# Substitutions in a minibinder against a Streptomyces gluconate 2-dehydrogenase subunit 3 family protein

The target is a gluconate 2-dehydrogenase subunit 3 family protein from an unclassified Streptomyces, or possibly one domain of it.

Target sequence: MSEPRPVLEPEARAALRAVVSRLIPADELGPGAVEAGADDYIVAALRGALASRADRYRAGLAAIDEESLRRTGHRFAELDPPRQDELLQRWGRSRPLADFVETVREHTVEGFLGDPVHGGNRDRIGWDLIGYTPPGRPFTAAQQGAQ

Starting binder sequence: MSESKAEIPEAVKKAAIEVWKELVEEDPSLEPLSEEQEEDVLKEVIEIIRSSSSPPDSIDPLLYGGYYFMDPDGASSAVAKKFMVRLGRKLFSE

Modelled complex:
């Protein structure tokens, strides 16, 4: 019997976790996206709802590491947070990495603030942080976001 | 056919403007909103929400789009998180 193949090789997975960690960081306000499992959410989604994006994710994460190596001599996940932030900010203004980083940002927010049933927002960390209390279970009355 | 233009609830618009003013008071490196930007600040947020893929069952799409809007220049992700947290608490904790 075989295990599911990893959608991302270990280096790409580490780069993804590092990007997610910088997009919504842990800080004095509380946990960040990695603590809520948003990187795990993305990996799981690449096996399902986002499977058509898997090749683009592999290429984008490889491009992040390639550019990081070119500029610093190190892979992105090996850099300290201030340098990671500087690179992400620079890439946010430069095609084609800007489009990829924005894609990761969209999916990171989904994994931080989405319904935990989809695999992110672990222990309701994101919802607790912003003070959101979902409607009673199961969807008992019309909260707009639940419809 | 008329163009649908979702009206931003005044309370949400007011809360977003108030939260950003608070952040600017705390951090002088942040740019305050101009009067024109105050009038239009959430118009772009709504357009971003409408143009994106549907999120999963999640909170108010306006808050979701507000996070994207407040980080368009590569503003610090910490500032964007702070905005998101304060806006959410202002809108949901009462």

All structures and binding outcomes here come from prediction, and none has been measured.

## Design 1: D71K/K81L

D71K/K81L is predicted to diminish binding sharply, and the starting design is kept. Originally, binder Asp71 forms a salt bridge with target Arg105. Binder Lys81, in helix 4, forms another with target Asp27 and hydrogen bonds to the backbone of Pro25, Gly30 and Pro31. The variant cannot be placed reliably. Charge reversal at 71 and loss of the amine at 81 are both possible causes.

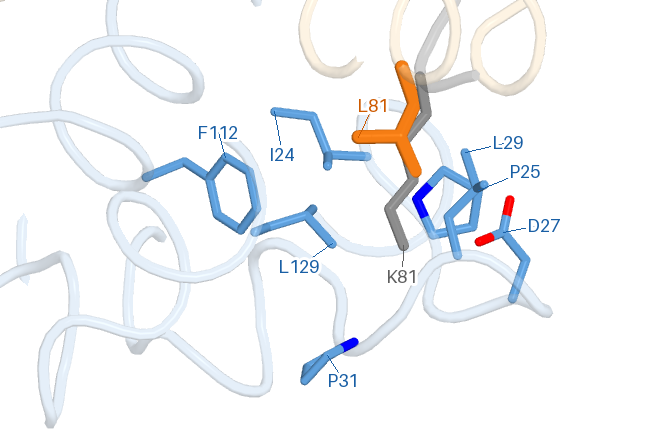
K81L near target Ile24, Pro25, Asp27 and Pro31, with the old side chain gray, the new one orange and target residues blue. Here and below, any dashes link polar atoms that lie close in one sampled model; some don't hold up in repeat predictions, and the text doesn't count them.

## Design 2: D57K/F92I

D57K/F92I underperforms the starting design in silico and is dropped. Neither Asp nor Lys at binder position 57 makes a lasting contact. Binder Phe92 rests against target Tyr132, whereas Ile92 touches Ile130, Gly131 and Tyr132. Binder Arg89 also loses its backbone hydrogen bond to target Ile130. The branched side chain may disturb this end of helix 4, but its effect is not isolated.

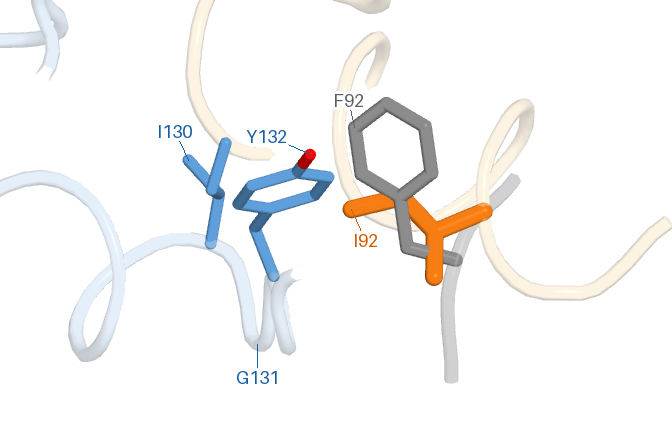
F92I beside target Ile130, Gly131 and Tyr132.

## Design 3: D57Y

D57Y is predicted to be harmless but no improvement, so the starting design stays. Binder Tyr57 reaches target Tyr41, where the aspartate had no regular partner. This added aromatic contact apparently contributes little.

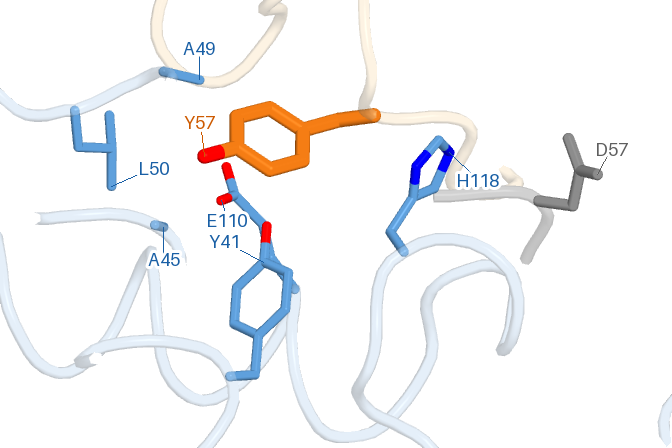
D57Y near target Tyr41, with the old binder superimposed on the new pose.

## Design 4: D71N

By the score, D71N is level with the starting design, and it is not retained. Binder Asn71 still lies against target Arg105 but cannot form the salt bridge, while binder Phe92 gains contact with target Phe139. The negative charge at 71 therefore seems dispensable.

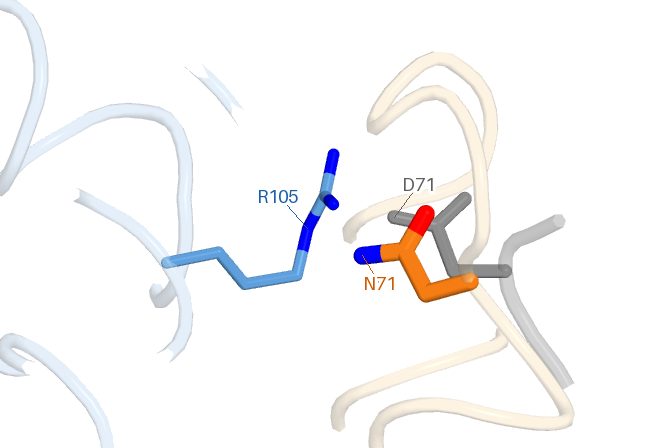
D71N next to target Arg105.

## Design 5: G66V

G66V is expected to enhance affinity and becomes the best design so far. Neither residue at this helix 3 position engages the target consistently. The binder repositions, losing the contact of its Tyr67 with target Arg105 and the backbone hydrogen bond from its Gly74 to target Gln89. These contacts do not explain the gain. Replacing a flexible glycine may stiffen the helix or improve the binder's internal packing.

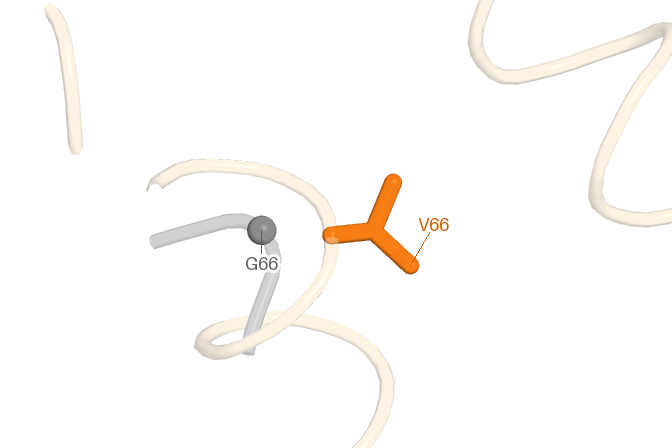
G66V, with no target residue near enough to be drawn.

## Design 6: D71N/E94R

D71N/E94R leaves predicted binding essentially unchanged, and G66V alone is carried forward. Binder Asp71 no longer has a stable partner in that design, and Asn71 only grazes target Arg105 in a somewhat different pose. The binder's terminal residue 94 holds no contact as Glu or Arg, consistent with neither charge mattering much.

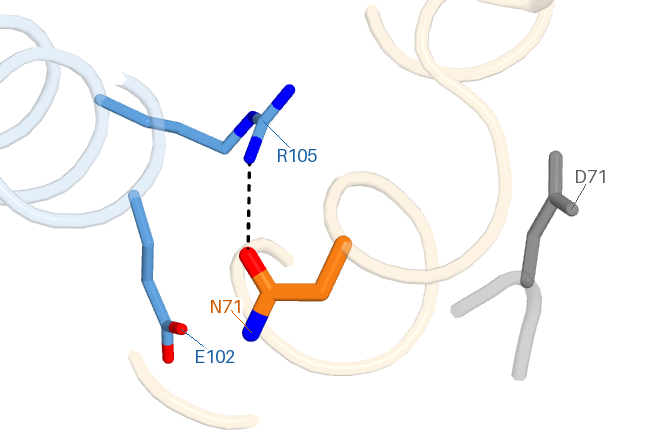
D71N near target Glu102 and Arg105, with the old binder overlaid on the new pose.

## Design 7: F92N/S93V

F92N/S93V is far inferior by the score to the best design so far and is discarded. Binder Phe92 lies against target Ile130, Tyr132 and Phe139, whereas Asn92 contacts only Gly131, hydrogen bonding to its backbone. Binder Val93 loses the bond that Ser93 made to that glycine. As the binder moves, its Ile59 leaves target Ile130 and Tyr132 for Leu113. Lost hydrophobic packing is a plausible cause, although either substitution could contribute.

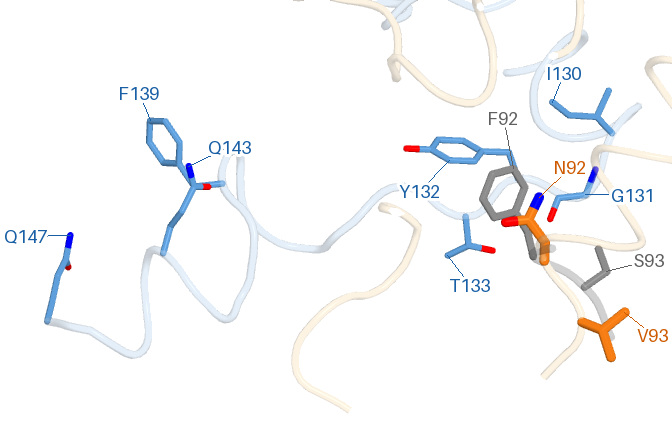
F92N/S93V near target Ile130, Gly131, Tyr132 and Phe139.

## Design 8: M84F

M84F is predicted to be harmful and is not kept. Binder Met84 only brushes target Leu113 and Ile130, while Phe84 presses against Ile24, Phe112 and Ile130. The binder is displaced, and its Ile59 loses target Ile130. The rigid ring suits this hydrophobic patch chemically but may be too bulky for it.

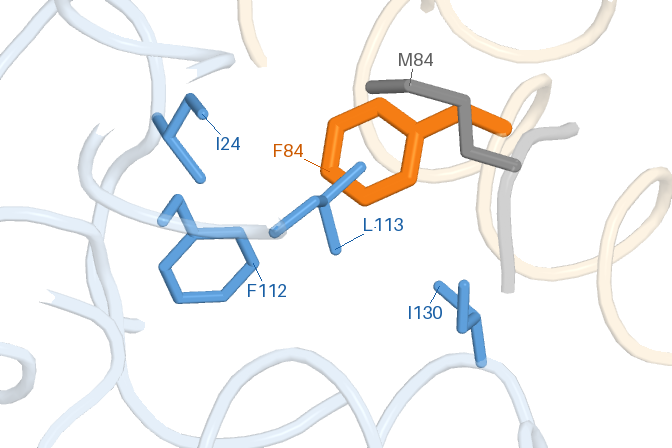
M84F among target Ile24, Phe112, Leu113 and Ile130.

## Design 9: Y64N

Y64N is expected to reduce affinity and is set aside. Binder Tyr64 hydrogen bonds to target Glu102 and lies along Arg105 and Val109, but Asn64 keeps only Val109. In the altered pose, binder Tyr67 gains target Leu23 and Arg105, while binder Phe92 loses target Ile130. Asparagine is probably too short to replace both the ring and its hydroxyl.

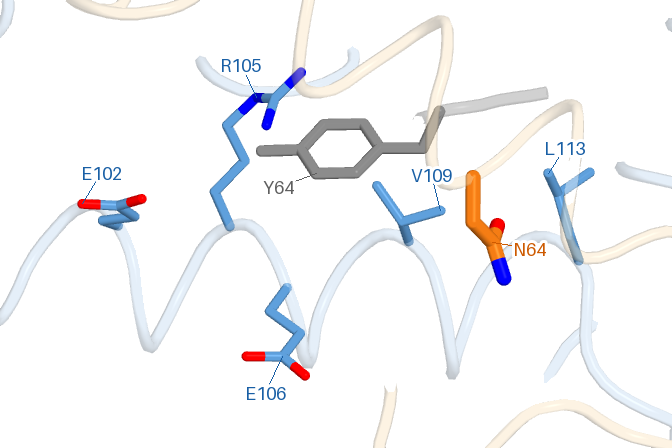
Y64N facing target Glu102, Arg105 and Val109.

## Design 10: R89S

In silico, R89S underperforms the best design so far, which remains G66V. Binder Arg89 hydrogen bonds to the backbone of target Leu129, and both contacts Ile130 and shares a backbone hydrogen bond with it. Ser89 merely skims Ile130. The binder resettles, gaining contacts elsewhere but losing the one between its Ile59 and target Ile130. Arginine's reach likely helps secure helix 4.

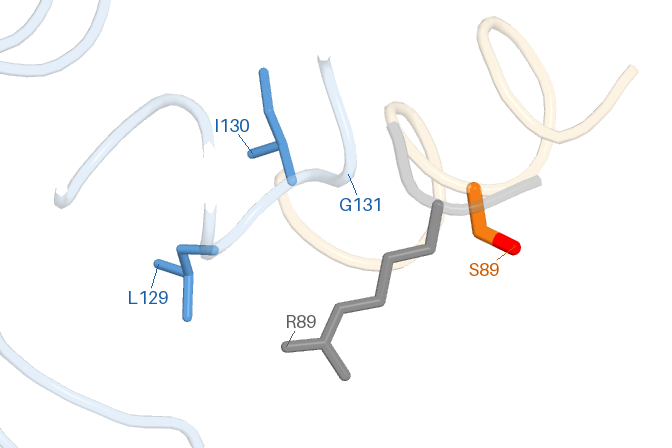
R89S beside target Leu129, Ile130 and Gly131.

## Design 11: D60H/S77G

D60H/S77G is predicted to boost binding, and both substitutions join G66V. As the pose adjusts, binder position 60 keeps target Leu113 and trades Val109 for Glu110. Binder Gly77 gives up serine's hydrogen bonds to the backbone of target Arg22 and Leu23, retaining only light contact. Histidine may suit this hydrophobic and acidic surface better than aspartate, but the pair does not reveal which substitution helps.

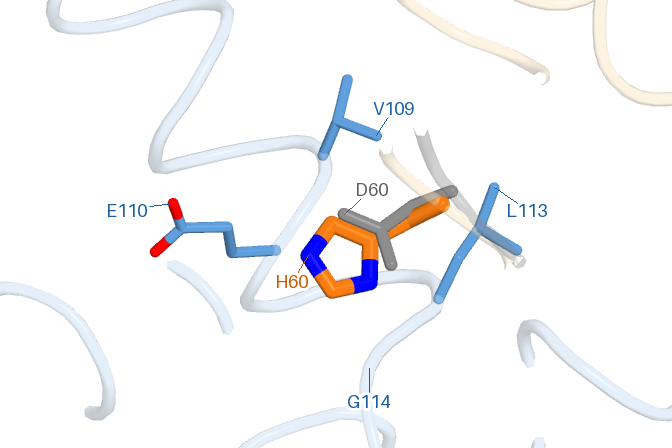
D60H against target Val109, Glu110 and Leu113.

## Design 12: K81L

K81L alone is predicted to be very harmful and is rejected. Binder Leu81 touches target Ile24 and Phe112 but forfeits lysine's salt bridge to Asp27 and its bonds to the backbone of Pro25, Gly30 and Pro31. The binder shifts, and its Tyr68 leaves target Glu102. This loop appears to need a positively charged hydrogen bond donor, and K81L could by itself account for the outcome of design 1.

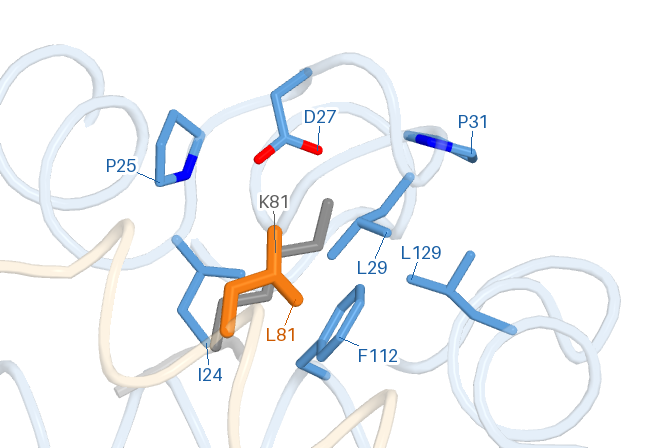
K81L near target Ile24, Asp27, Pro31 and Phe112.

## Design 13: I8D

I8D outperforms the best design so far in silico and is adopted. Binder Ile8, in a loop, grazes target Pro138 and Phe139, whereas Asp8 has no persistent partner. In the new pose, binder Pro56 gains target Asp115, Trp127 and Tyr132. Any benefit is probably indirect, perhaps from better seating of the start of helix 3.

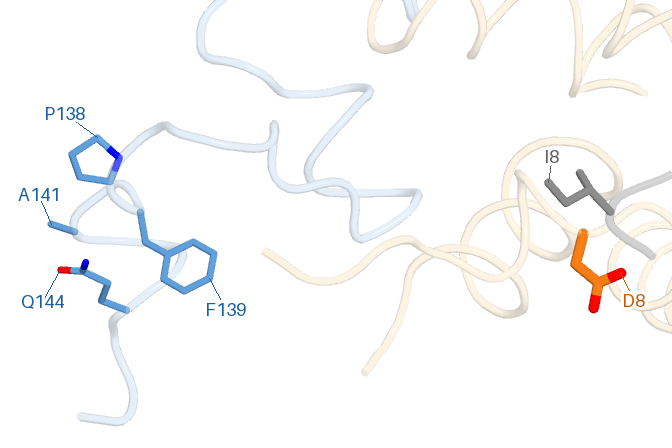
I8D near target Pro138 and Phe139.

## Design 14: G77S

The reversion G77S makes no appreciable difference by the score, so Gly77 stays. Binder Ser77 restores the hydrogen bonds to the backbone of target Arg22 and Leu23, while binder Val85 loses target Leu29. This suggests that D60H supplied the gain in design 11, although I8D has since changed the background.

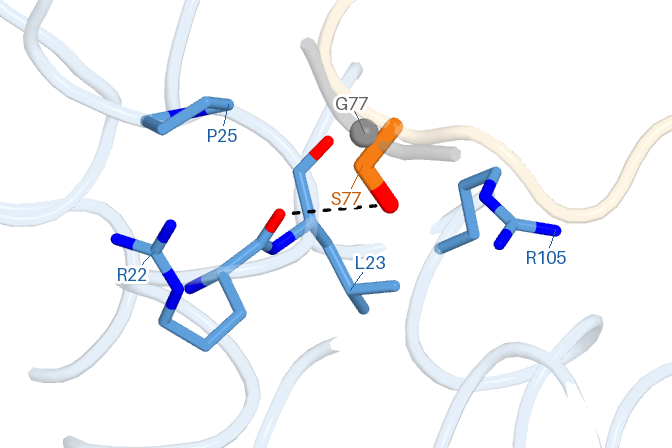
G77S beside target Arg22, Leu23 and Pro25.

## Design 15: P56I/G77S

P56I/G77S is expected to leave affinity about the same and is not carried forward. Binder Ile56 keeps proline's contacts with target Asp115 and Trp127 but not Tyr132, and Ser77 bonds to the target's Arg22 backbone. Binder Tyr64 gains packing with target Glu102, while binder Asp57, Lys82 and Val85 lose target His118, Glu28 and Leu29, respectively. These lost contacts seem to be expendable or offset.

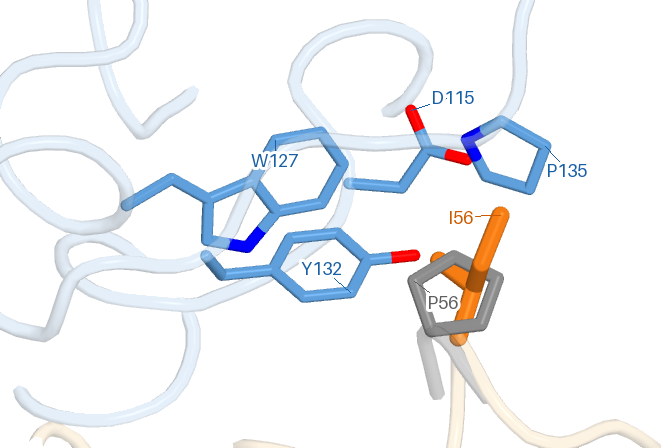
P56I near target Asp115, Trp127 and Tyr132.

## Design 16: A75G/K81D

A75G/K81D is predicted to diminish binding greatly and is dropped. Binder Ala75 rests on target Gln89, whereas Gly75 only brushes Leu88, Gln89 and Arg105. Binder Asp81 keeps target Ile24 but loses lysine's hydrogen bonds and places a negative charge beside Asp27. Binder Leu63 also loses target Ile130. Given the K81L result, position 81 is the likelier cause, though A75G is not tested alone.

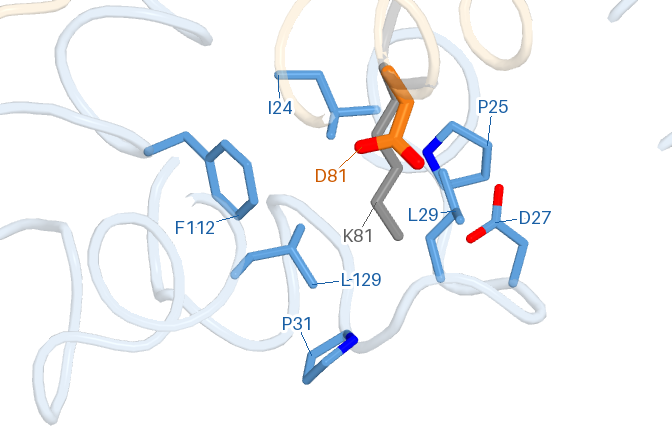
K81D near target Ile24, Pro25, Asp27 and Pro31.

## Design 17: D57Q

In silico, D57Q matches the best design so far without replacing it. Binder Asp57 now hydrogen bonds to target His118 but sits near the like charge of Asp115. Gln57 has neither interaction, so the two losses may cancel. Nearby, binder Pro55 and Ile59 gain target Tyr132 and Trp127, respectively, and binder Pro56 loses target Asp115.

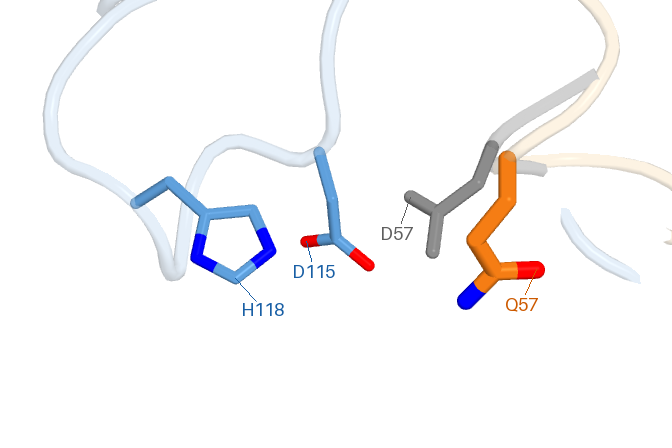
D57Q near target Asp115 and His118.

## Design 18: S76R

S76R is expected to reduce affinity substantially and is not kept. Neither residue at this binder loop position holds a target contact. Binder Pro56 nevertheless loses target Asp115, Trp127 and Tyr132, while binder Phe92 gains target Gly131. The large side chain may disturb the loop leading into helix 4, but local contacts do not explain the result.

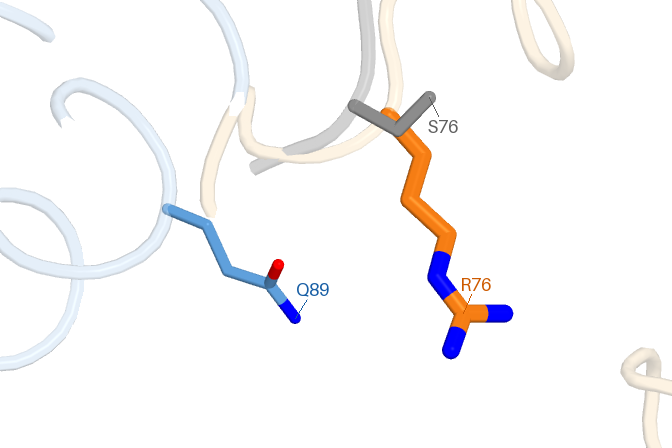
S76R near target Gln89.

## The final design: I8D/D60H/G66V/S77G

The best design overall is design 13, which is far superior to the start by the score and has a confidently predicted interface.

Final binder sequence: MSESKAEDPEAVKKAAIEVWKELVEEDPSLEPLSEEQEEDVLKEVIEIIRSSSSPPDSIHPLLYGVYYFMDPDGASGAVAKKFMVRLGRKLFSE

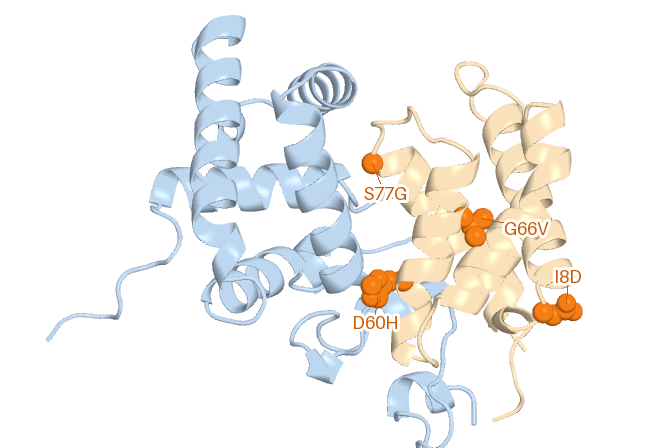
The final complex, with the target pale blue, the binder pale orange and side chains that differ from the start as orange spheres.

## What the target wants from a binder

The predictions most strongly favor lysine at binder position 81, where its amine meets target Asp27 and the backbone of Pro25, Gly30 and Pro31. They also favor Arg89 against target Leu129 and Ile130, and Tyr64 spanning target Glu102, Arg105 and Val109. Less directly, they support Phe92 against target Ile130 and Tyr132, and His60 against Val109, Glu110 and Leu113. Binder Pro56, Ile59, Leu63, Met84 and Val85 supply further hydrophobic packing.

Binder Val66 and Asp8 are favored without lasting target contacts, presumably through the binder's shape or placement. Position 57 tolerates Tyr or Gln, 71 tolerates Asn, and 77 accepts Gly or Ser.

The predictions disfavor a hydrophobic or acidic replacement at 81, short polar side chains at 64 and 89, phenylalanine at 84 and arginine at 76. Both paired substitutions that remove Phe92 also fare worse. Added contacts alone are a poor guide to predicted affinity against this target.